The starting design is a nanobody that meets its target, a 5'-nucleotidase from the Bacillus cereus group (possibly just one domain of it), with all three CDR loops and part of its framework. All structures and binding outcomes here come from computational prediction, and none has been measured experimentally.

Target sequence: MHNWKVTGVDTHSSEHKAVVDLVNKGILEIPKTEDGKYTNIASINTKDAITKEEIVALSQKVNINPNQFNHVKTKGEFYKKLNKIIEKM

Starting nanobody: DVQLQASGGGSVQAGGSLRLSCVASQNVEDFYLMGWYRQVPGSQRERVALIMRNSIKYAGSVEGRFTISRDNAKNSIYLQMNNLKPEDSAVYYCRAIRGGQYWGQGTQVTVSS

Here is the predicted structure of the unmutated complex.
């Protein structure tokens, strides 16, 4: 299965756009499903908590100081801010 | 560990064209971001064009006149500059980001009236 979707927000939200942009930029990788290609759609849930590990890993990919993300709590908040910084590079 | 070599600058009259090249010491597919920036003396370096996996961005002042491209077989990115104007005169730098940030040496573009 090669389809994926963003959950946790509607398709018109800025968080949805940020996730799609980061995947298109090649910075955010689409998660793999555990059930195989034809039965499940991989998803990124913007309401999931963001971990410090992911903040550091993605920030380091693009040479951004992770401390810029000290206030984010969810994946959606993190990806939105990350994408905004990359867009200004 | 990453080296970028920019070339293709020169002097042209307004309305002319130039093509800049930037050769990377490794596969250009491996970078999260590559692009072209330019700087005139006394000013900050400004973004001209960026290329990412499936995304291209241009500065508004060059959109429609400049085209960035990638040739994975030659480990290169290019900037095709058409309809050049005197205000395009600058030193042009290529940049790549993969964990770290890397800059090429500049190549001078001079556009005469």
């Amino acid at each position: 299965m090669h389809n994926w979707k963003v959950t946790g927000v509607d398709t018109h939200s800025s968080e949805h756009k940020a996730v799609v942009d980061l995947v298109n930029k090649g910075i955010l990788e689409i998660p793999k499903t555990e059930d195989g290609k034809y039965t499940n759609i991989a998803s990124i849930n913007t309401k999931d908590a963001i971990t410090k590990e992911e903040i550091v890993a993605l920030s380091q990919k693009v040479n951004i100081n992770p401390n810029q993300f000290n206030h984010v709590k969810t994946k959606g908040e993190f990806y939105k801010k990350l994408n905004k910084i990359i867009e200004k590079m | 560990d990453v080296q970028l070599q920019a070339s293709g600058g020169g002097s042209v009259q307004a309305g002319g064209s130039l093509r800049l090249s930037c050769v990377a010491s490794q596969n250009v597919e491996d970078f999260y971001l590559m692009g072209w920036y330019r700087q005139v003396p006394g000013s900050q370096r400004e973004r001209v064009a960026l290329i990412m996996r499936n995304s291209i961005k241009y500065a508004g002042s060059v959109e429609g006149r400049f085209t960035i491209s990638r040739d994975n077989a030659k480990n290169s990115i290019y900037l095709q500059m058409n309809n050049l104007k005197p205000e395009d005169s600058a030193v042009y730098y290529c940049r790549a980001i993969r964990g770290g940030q890397y800059w090429g040496q500049g190549t001078q573009v001079t556009v005469s009236s």

Residues are numbered sequentially along each chain, without an antibody numbering scheme. The nanobody's CDR2 lies along target residues N24 to G26, and its K57 forms a salt bridge with the target's E87. In CDR1, Y32 rests on target I27 and K61, while in CDR3, G99 makes a backbone hydrogen bond with that same K61. The target's last residue, M89, sits against the nanobody's L33, Y37 and I97, with its backbone hydrogen-bonded by framework residues Y37 and R47. Each round makes one mutation in the parent sequence, the best design so far, and is compared with it.

The first round, I97F in CDR3, is expected to reduce affinity sharply. Isoleucine packs against target V62 and M89, whereas with phenylalanine the complex has no reliable placement. Both side chains are hydrophobic, so the likely difficulty is the shape of the larger, flat ring.

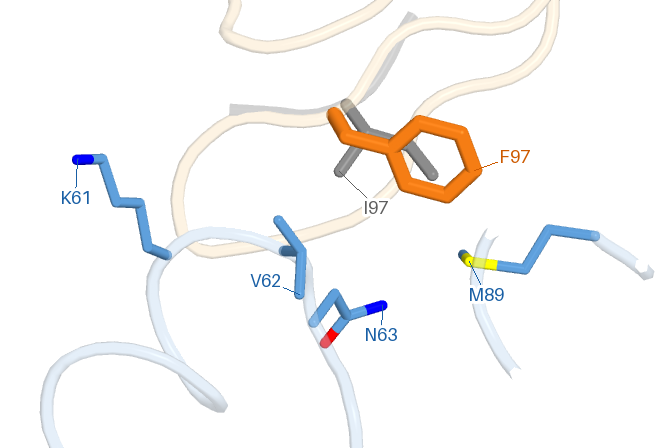
I97F near target K61, V62, N63 and M89, with the old side chain in gray, the new one in orange and target residues in blue. The close-ups each come from a single predicted structure, whose polar contacts are dashed; the discussion ignores those that don't recur across predictions.

For Q101H, also in CDR3, the predicted effect is strongly negative. The glutamine only grazes target N63, yet histidine leaves the binding mode uncertain. So faint a contact does not explain a loss this large.

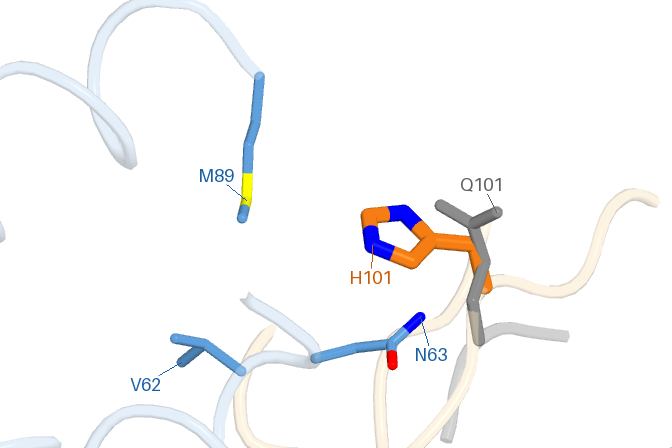
Q101H beside target V62, N63 and M89.

R98S leaves predicted affinity essentially unchanged, and the parent sequence is retained. Arginine and serine at this CDR3 position both just brush target K61, which suggests that the long, charged side chain contributes little.

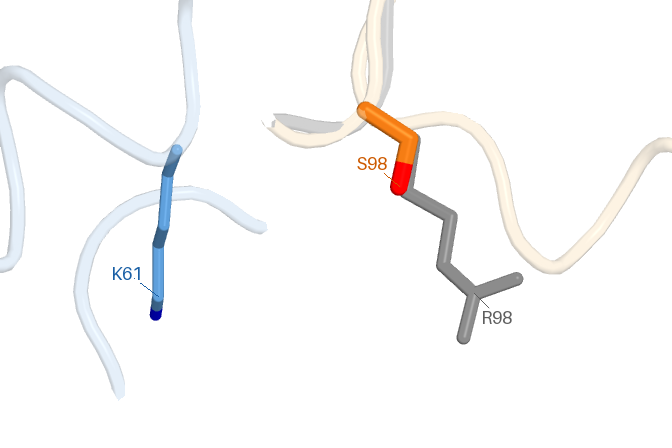
R98S with target K61.

In CDR2, R53Y is expected to reduce affinity greatly. Arginine lies against target G26, a loop residue whose lack of a side chain leaves the backbone accessible. The tyrosine variant finds no dependable pose, perhaps because a stiff, neutral ring cannot replace a flexible, charged chain there.

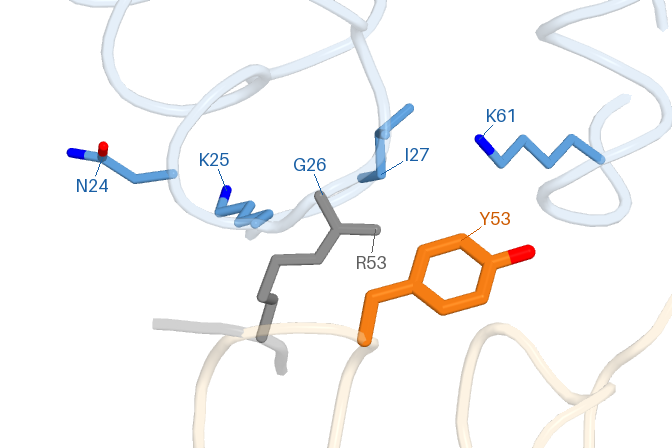
R53Y near target N24 to I27 and K61.

R53K, at the same position, is expected to enhance affinity and enters the parent sequence. Lysine preserves the packing on target G26 and adds a backbone-to-backbone hydrogen bond with target K25. It keeps the positive charge in a slimmer form, which may let the two main chains pair more closely.

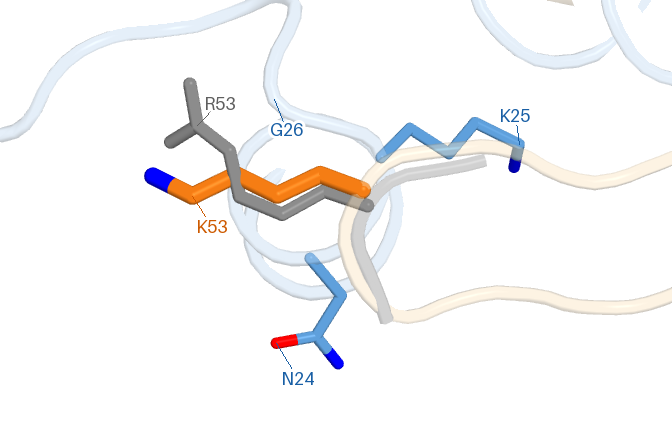
R53K alongside target N24, K25 and G26.

The next round, L33E in CDR1, has a large negative predicted effect. Leucine makes a nonpolar contact with target M89, and with glutamate the model cannot place the nanobody with confidence. A carboxylate is costly to strip of water, and a methionine side chain probably offers it little in return.

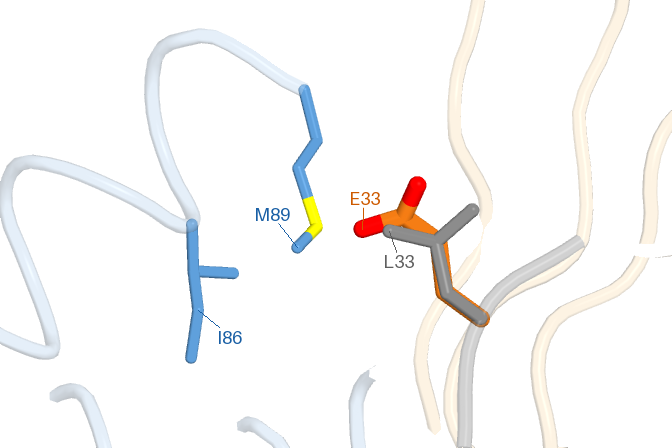
L33E laid onto the earlier design's pose, with target I86 and M89.

With G99S in CDR3, affinity is expected to fall steeply. Glycine's backbone hydrogen bond to target K61 disappears, and serine makes only glancing contact with target Q60, K61 and N63. The small side chain seems to disturb the main-chain pairing without supplying useful packing.

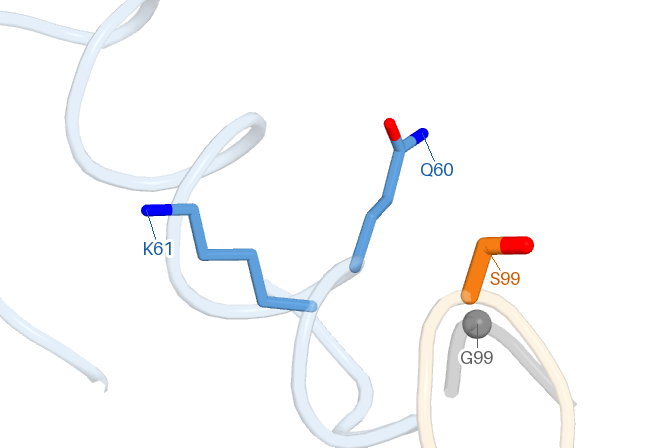
G99S next to target Q60 and K61.

Y32R in CDR1 is expected to reduce affinity severely. The tyrosine lies across target I27 and K61, while the arginine variant has no well-defined pose. An aromatic ring suits both isoleucine and the hydrocarbon stem of lysine; arginine gives up that ring and may also be repelled by the lysine's charge.

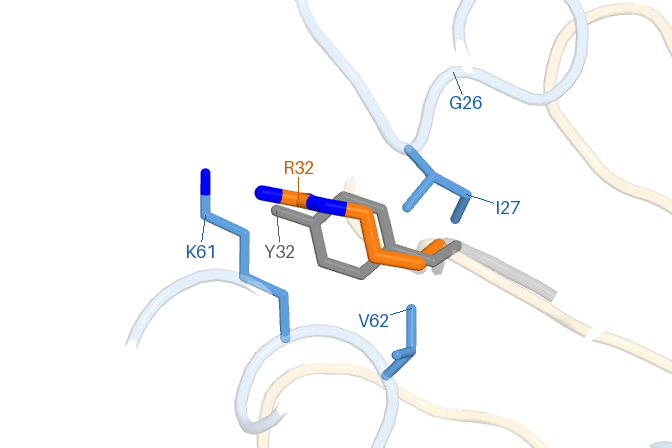
Y32R among target G26, I27, K61 and V62.

The predicted effect of I97W is strongly negative. In the current parent sequence, isoleucine packs on target V62, and tryptophan leaves the complex without a trustworthy arrangement. As with phenylalanine, the ring may be too bulky for this setting.

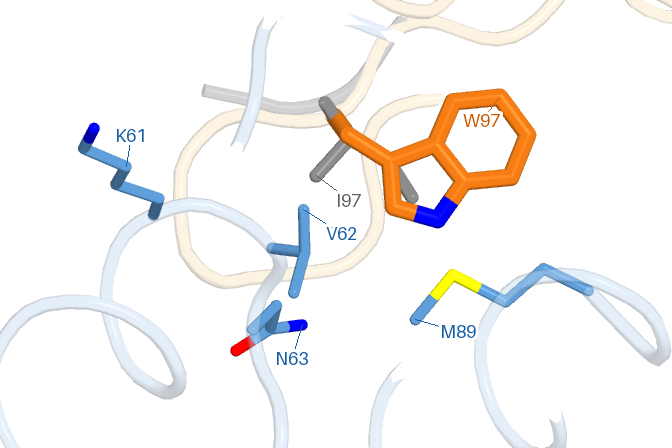
I97W laid onto the earlier design's pose, with target K61, V62, N63 and M89.

Y32M is expected to reduce affinity, so tyrosine stays. Methionine keeps the contact with target K61 but trades I27 for V62, and the nanobody's N54 gains a hydrogen bond to the backbone of target N24. A flexible nonpolar chain thus supports a bound pose, but apparently cannot match a ring that spans I27 and K61.

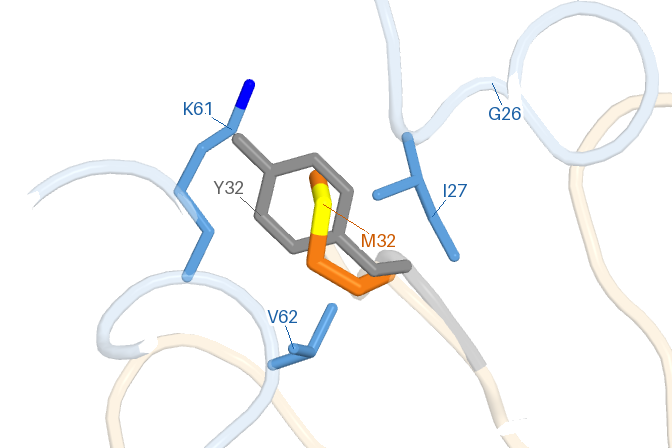
Y32M with target G26, I27, K61 and V62.

R98D makes no appreciable difference to predicted affinity and is not adopted. Aspartate, like arginine, hardly reaches target K61. Reversing a charge near a lysine might look attractive, but these groups are probably too loosely associated for it to matter.

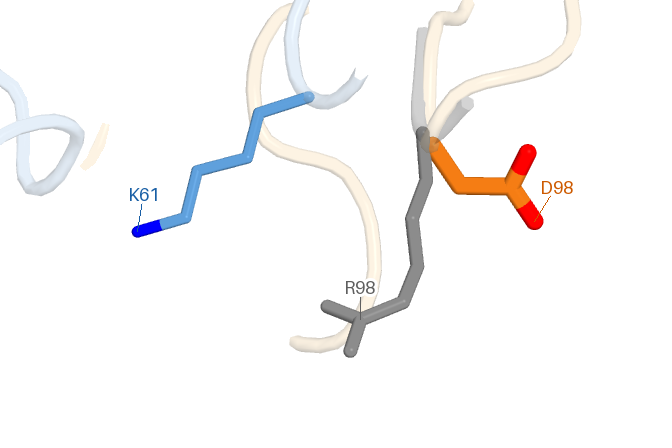
R98D near target K61.

For G99L, the model predicts a much weaker interaction. Glycine's backbone pairing with target K61 gives way to an unresolved binding mode. Leucine offers more surface than serine, but its branched shape may not fit here.

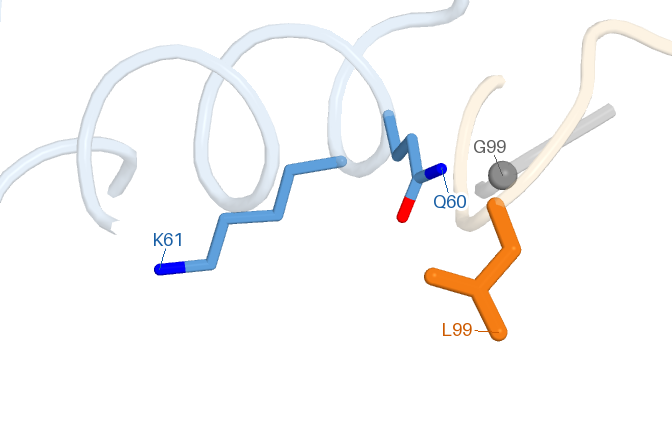
G99L beside target Q60 and K61.

L33F has a strongly negative predicted effect. Leucine's packing on target M89 is replaced by no convincing pose, although the side chain remains hydrophobic. Taken with the glutamate result, this suggests that position 33 is sensitive to size as well as polarity.

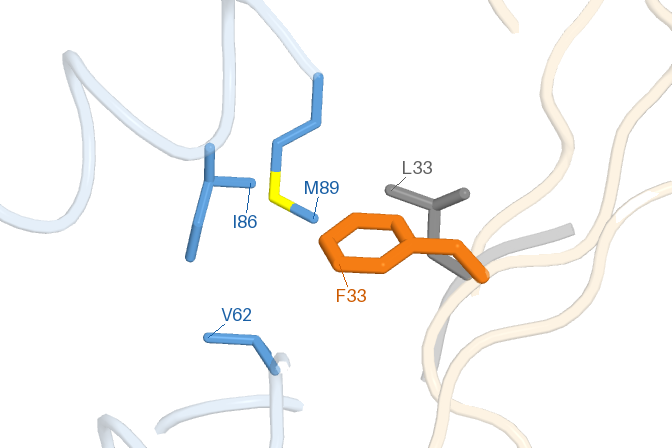
L33F near target V62, I86 and M89.

The predicted effect of G100S in CDR3 is positive, and the mutation is carried forward. Glycine skims target N63, while serine has no lasting contact with the target. Elsewhere, the nanobody's M52 gains packing on target I27 and I86, and its R47 loses the hydrogen bond to the M89 backbone. The benefit appears indirect: serine may restrict the loop and shift how the whole nanobody sits.

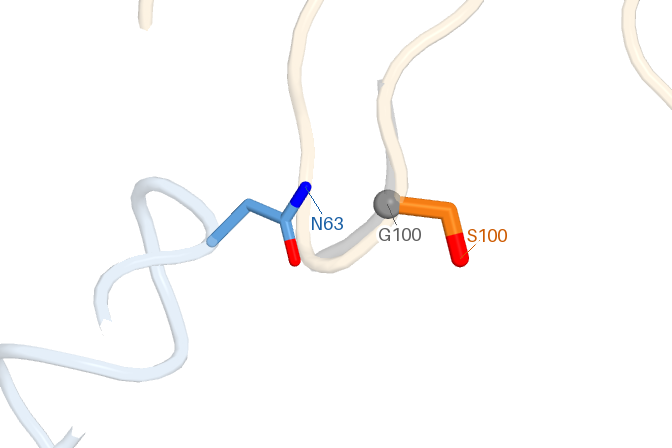
G100S with target N63.

K53M is expected to reduce affinity markedly. Lysine packs on target G26 and pairs with the K25 backbone, but methionine yields no stable placement. Since methionine is similarly slender and flexible, and neutral tyrosine also fared poorly, positive charge may matter here, although no salt bridge is seen to explain it.

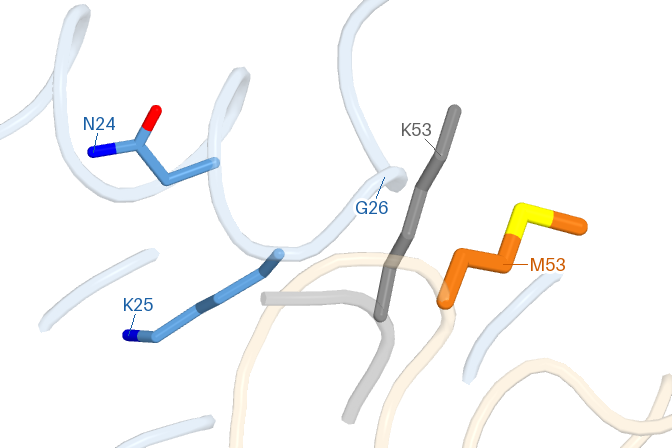
K53M against target N24, K25 and G26.

G99Y is expected to enhance affinity, and it joins the parent sequence. Tyrosine retains glycine's backbone hydrogen bond with target K61, adds packing on Q60 and K61, and bonds through its own backbone to target N63. A flat ring can plausibly lie along those long side chains without breaking the main-chain pairing. Serine and leucine were tested before G100S, however, so the neighbouring change may also play a part.

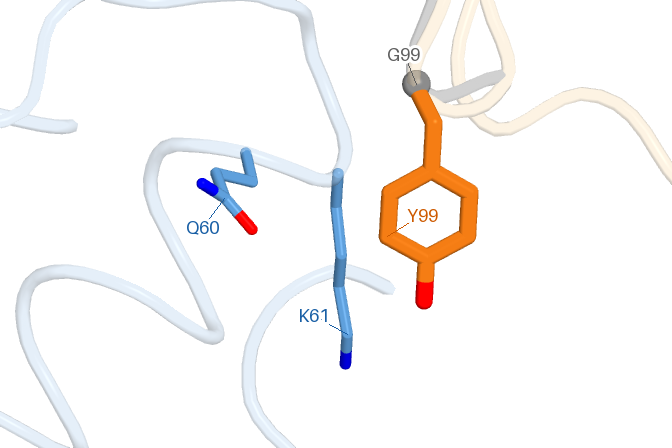
G99Y alongside target Q60 and K61.

In CDR2, M52V brings a large drop in predicted affinity. Methionine reaches target K25, I27 and I86, whereas the valine variant cannot be positioned reliably. Valine is short and branches close to the backbone, so it probably cannot span this largely nonpolar patch.

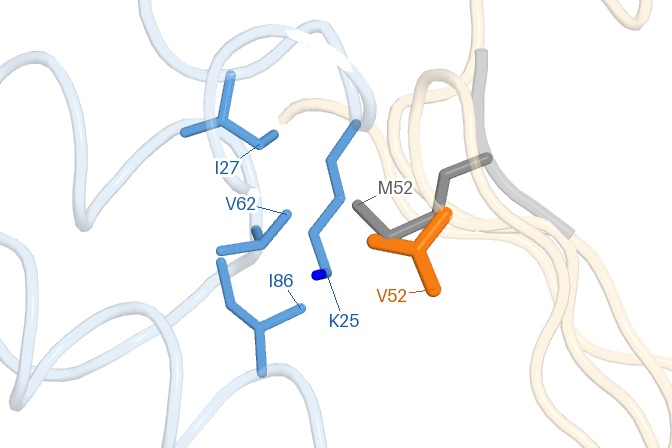
M52V laid onto the earlier design's pose, with target K25, I27, V62 and I86.

The predicted effect of Y99I is heavily negative. Tyrosine packs on target Q60 and K61 and makes backbone hydrogen bonds to K61 and N63; with isoleucine, no clear pose emerges. S100 is present in both designs, which supports a preference for the ring over hydrophobic bulk alone.

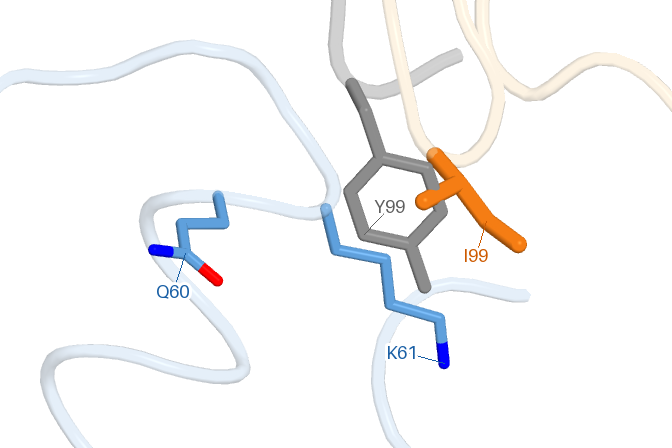
Y99I next to target Q60 and K61.

I97W, now tested with Y99 and S100 in place, is expected to reduce affinity and is not kept. Tryptophan holds isoleucine's contact with target V62 and also reaches M89. The nanobody's L33 gains packing on V62, while its R47 and Q101 form hydrogen bonds to the M89 backbone and N63, respectively. However, its Y37 stops packing on M89, and its M52 leaves I27 and I86. The altered CDR3 seems to accommodate the ring better than before, but at the cost of packing elsewhere.

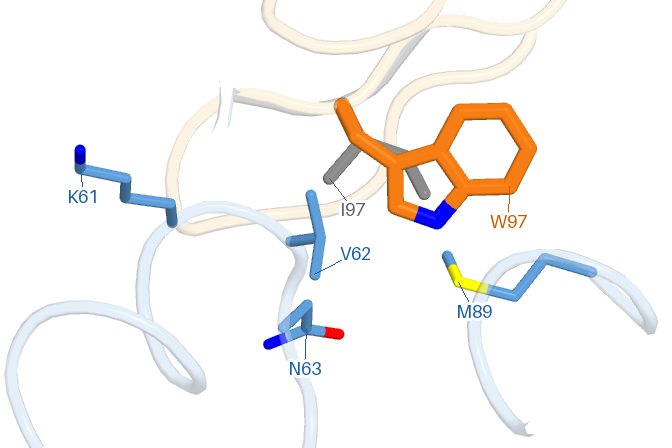
I97W in the later parent sequence, with target K61, V62, N63 and M89.

The best design carries R53K, G99Y and G100S. Its interface is modelled with confidence, and its predicted binding is far better than that of the starting design.

Final nanobody: DVQLQASGGGSVQAGGSLRLSCVASQNVEDFYLMGWYRQVPGSQRERVALIMKNSIKYAGSVEGRFTISRDNAKNSIYLQMNNLKPEDSAVYYCRAIRYSQYWGQGTQVTVSS

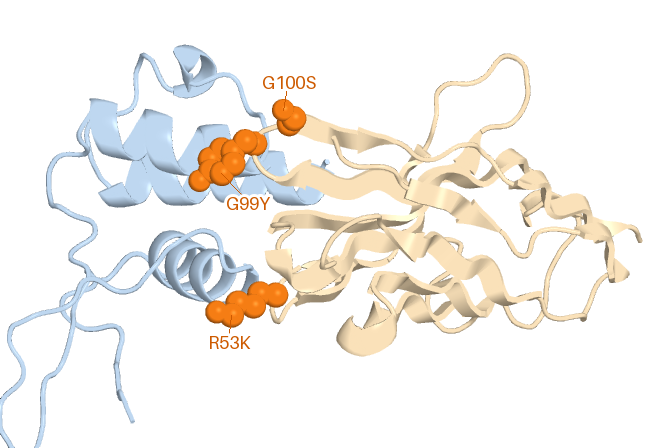
The final complex, with the target in pale blue, the nanobody in pale orange and the side chains that differ from the start as orange spheres.

For this target, the predictions favor backbone pairing supported by closely fitted side chains. Along target N24 to G26, the nanobody's K53 and N54 supply the main-chain hydrogen bonds, with lysine preferred to arginine at 53. Along target Q60 to N63, tyrosine at 99 combines hydrogen bonding with packing, and serine at 100 appears to help indirectly. The nonpolar contacts call for tyrosine at 32 across target I27 and K61, a long methionine at 52 reaching K25, I27 and I86, and medium-sized aliphatic residues at 33 and 97, against M89 and V62 respectively. The nanobody's Y37 and L50 also pack on M89, and its R47 and K57 engage target E87, though none of these was varied.

The predictions argue against aromatic rings at 33 and 97, glutamate at 33, arginine or methionine at 32, valine at 52, neutral replacements at 53, serine or branched aliphatic residues at 99, and histidine at 101. Position 98 is the tolerant one, accepting positive, neutral and negative side chains with little change in predicted affinity.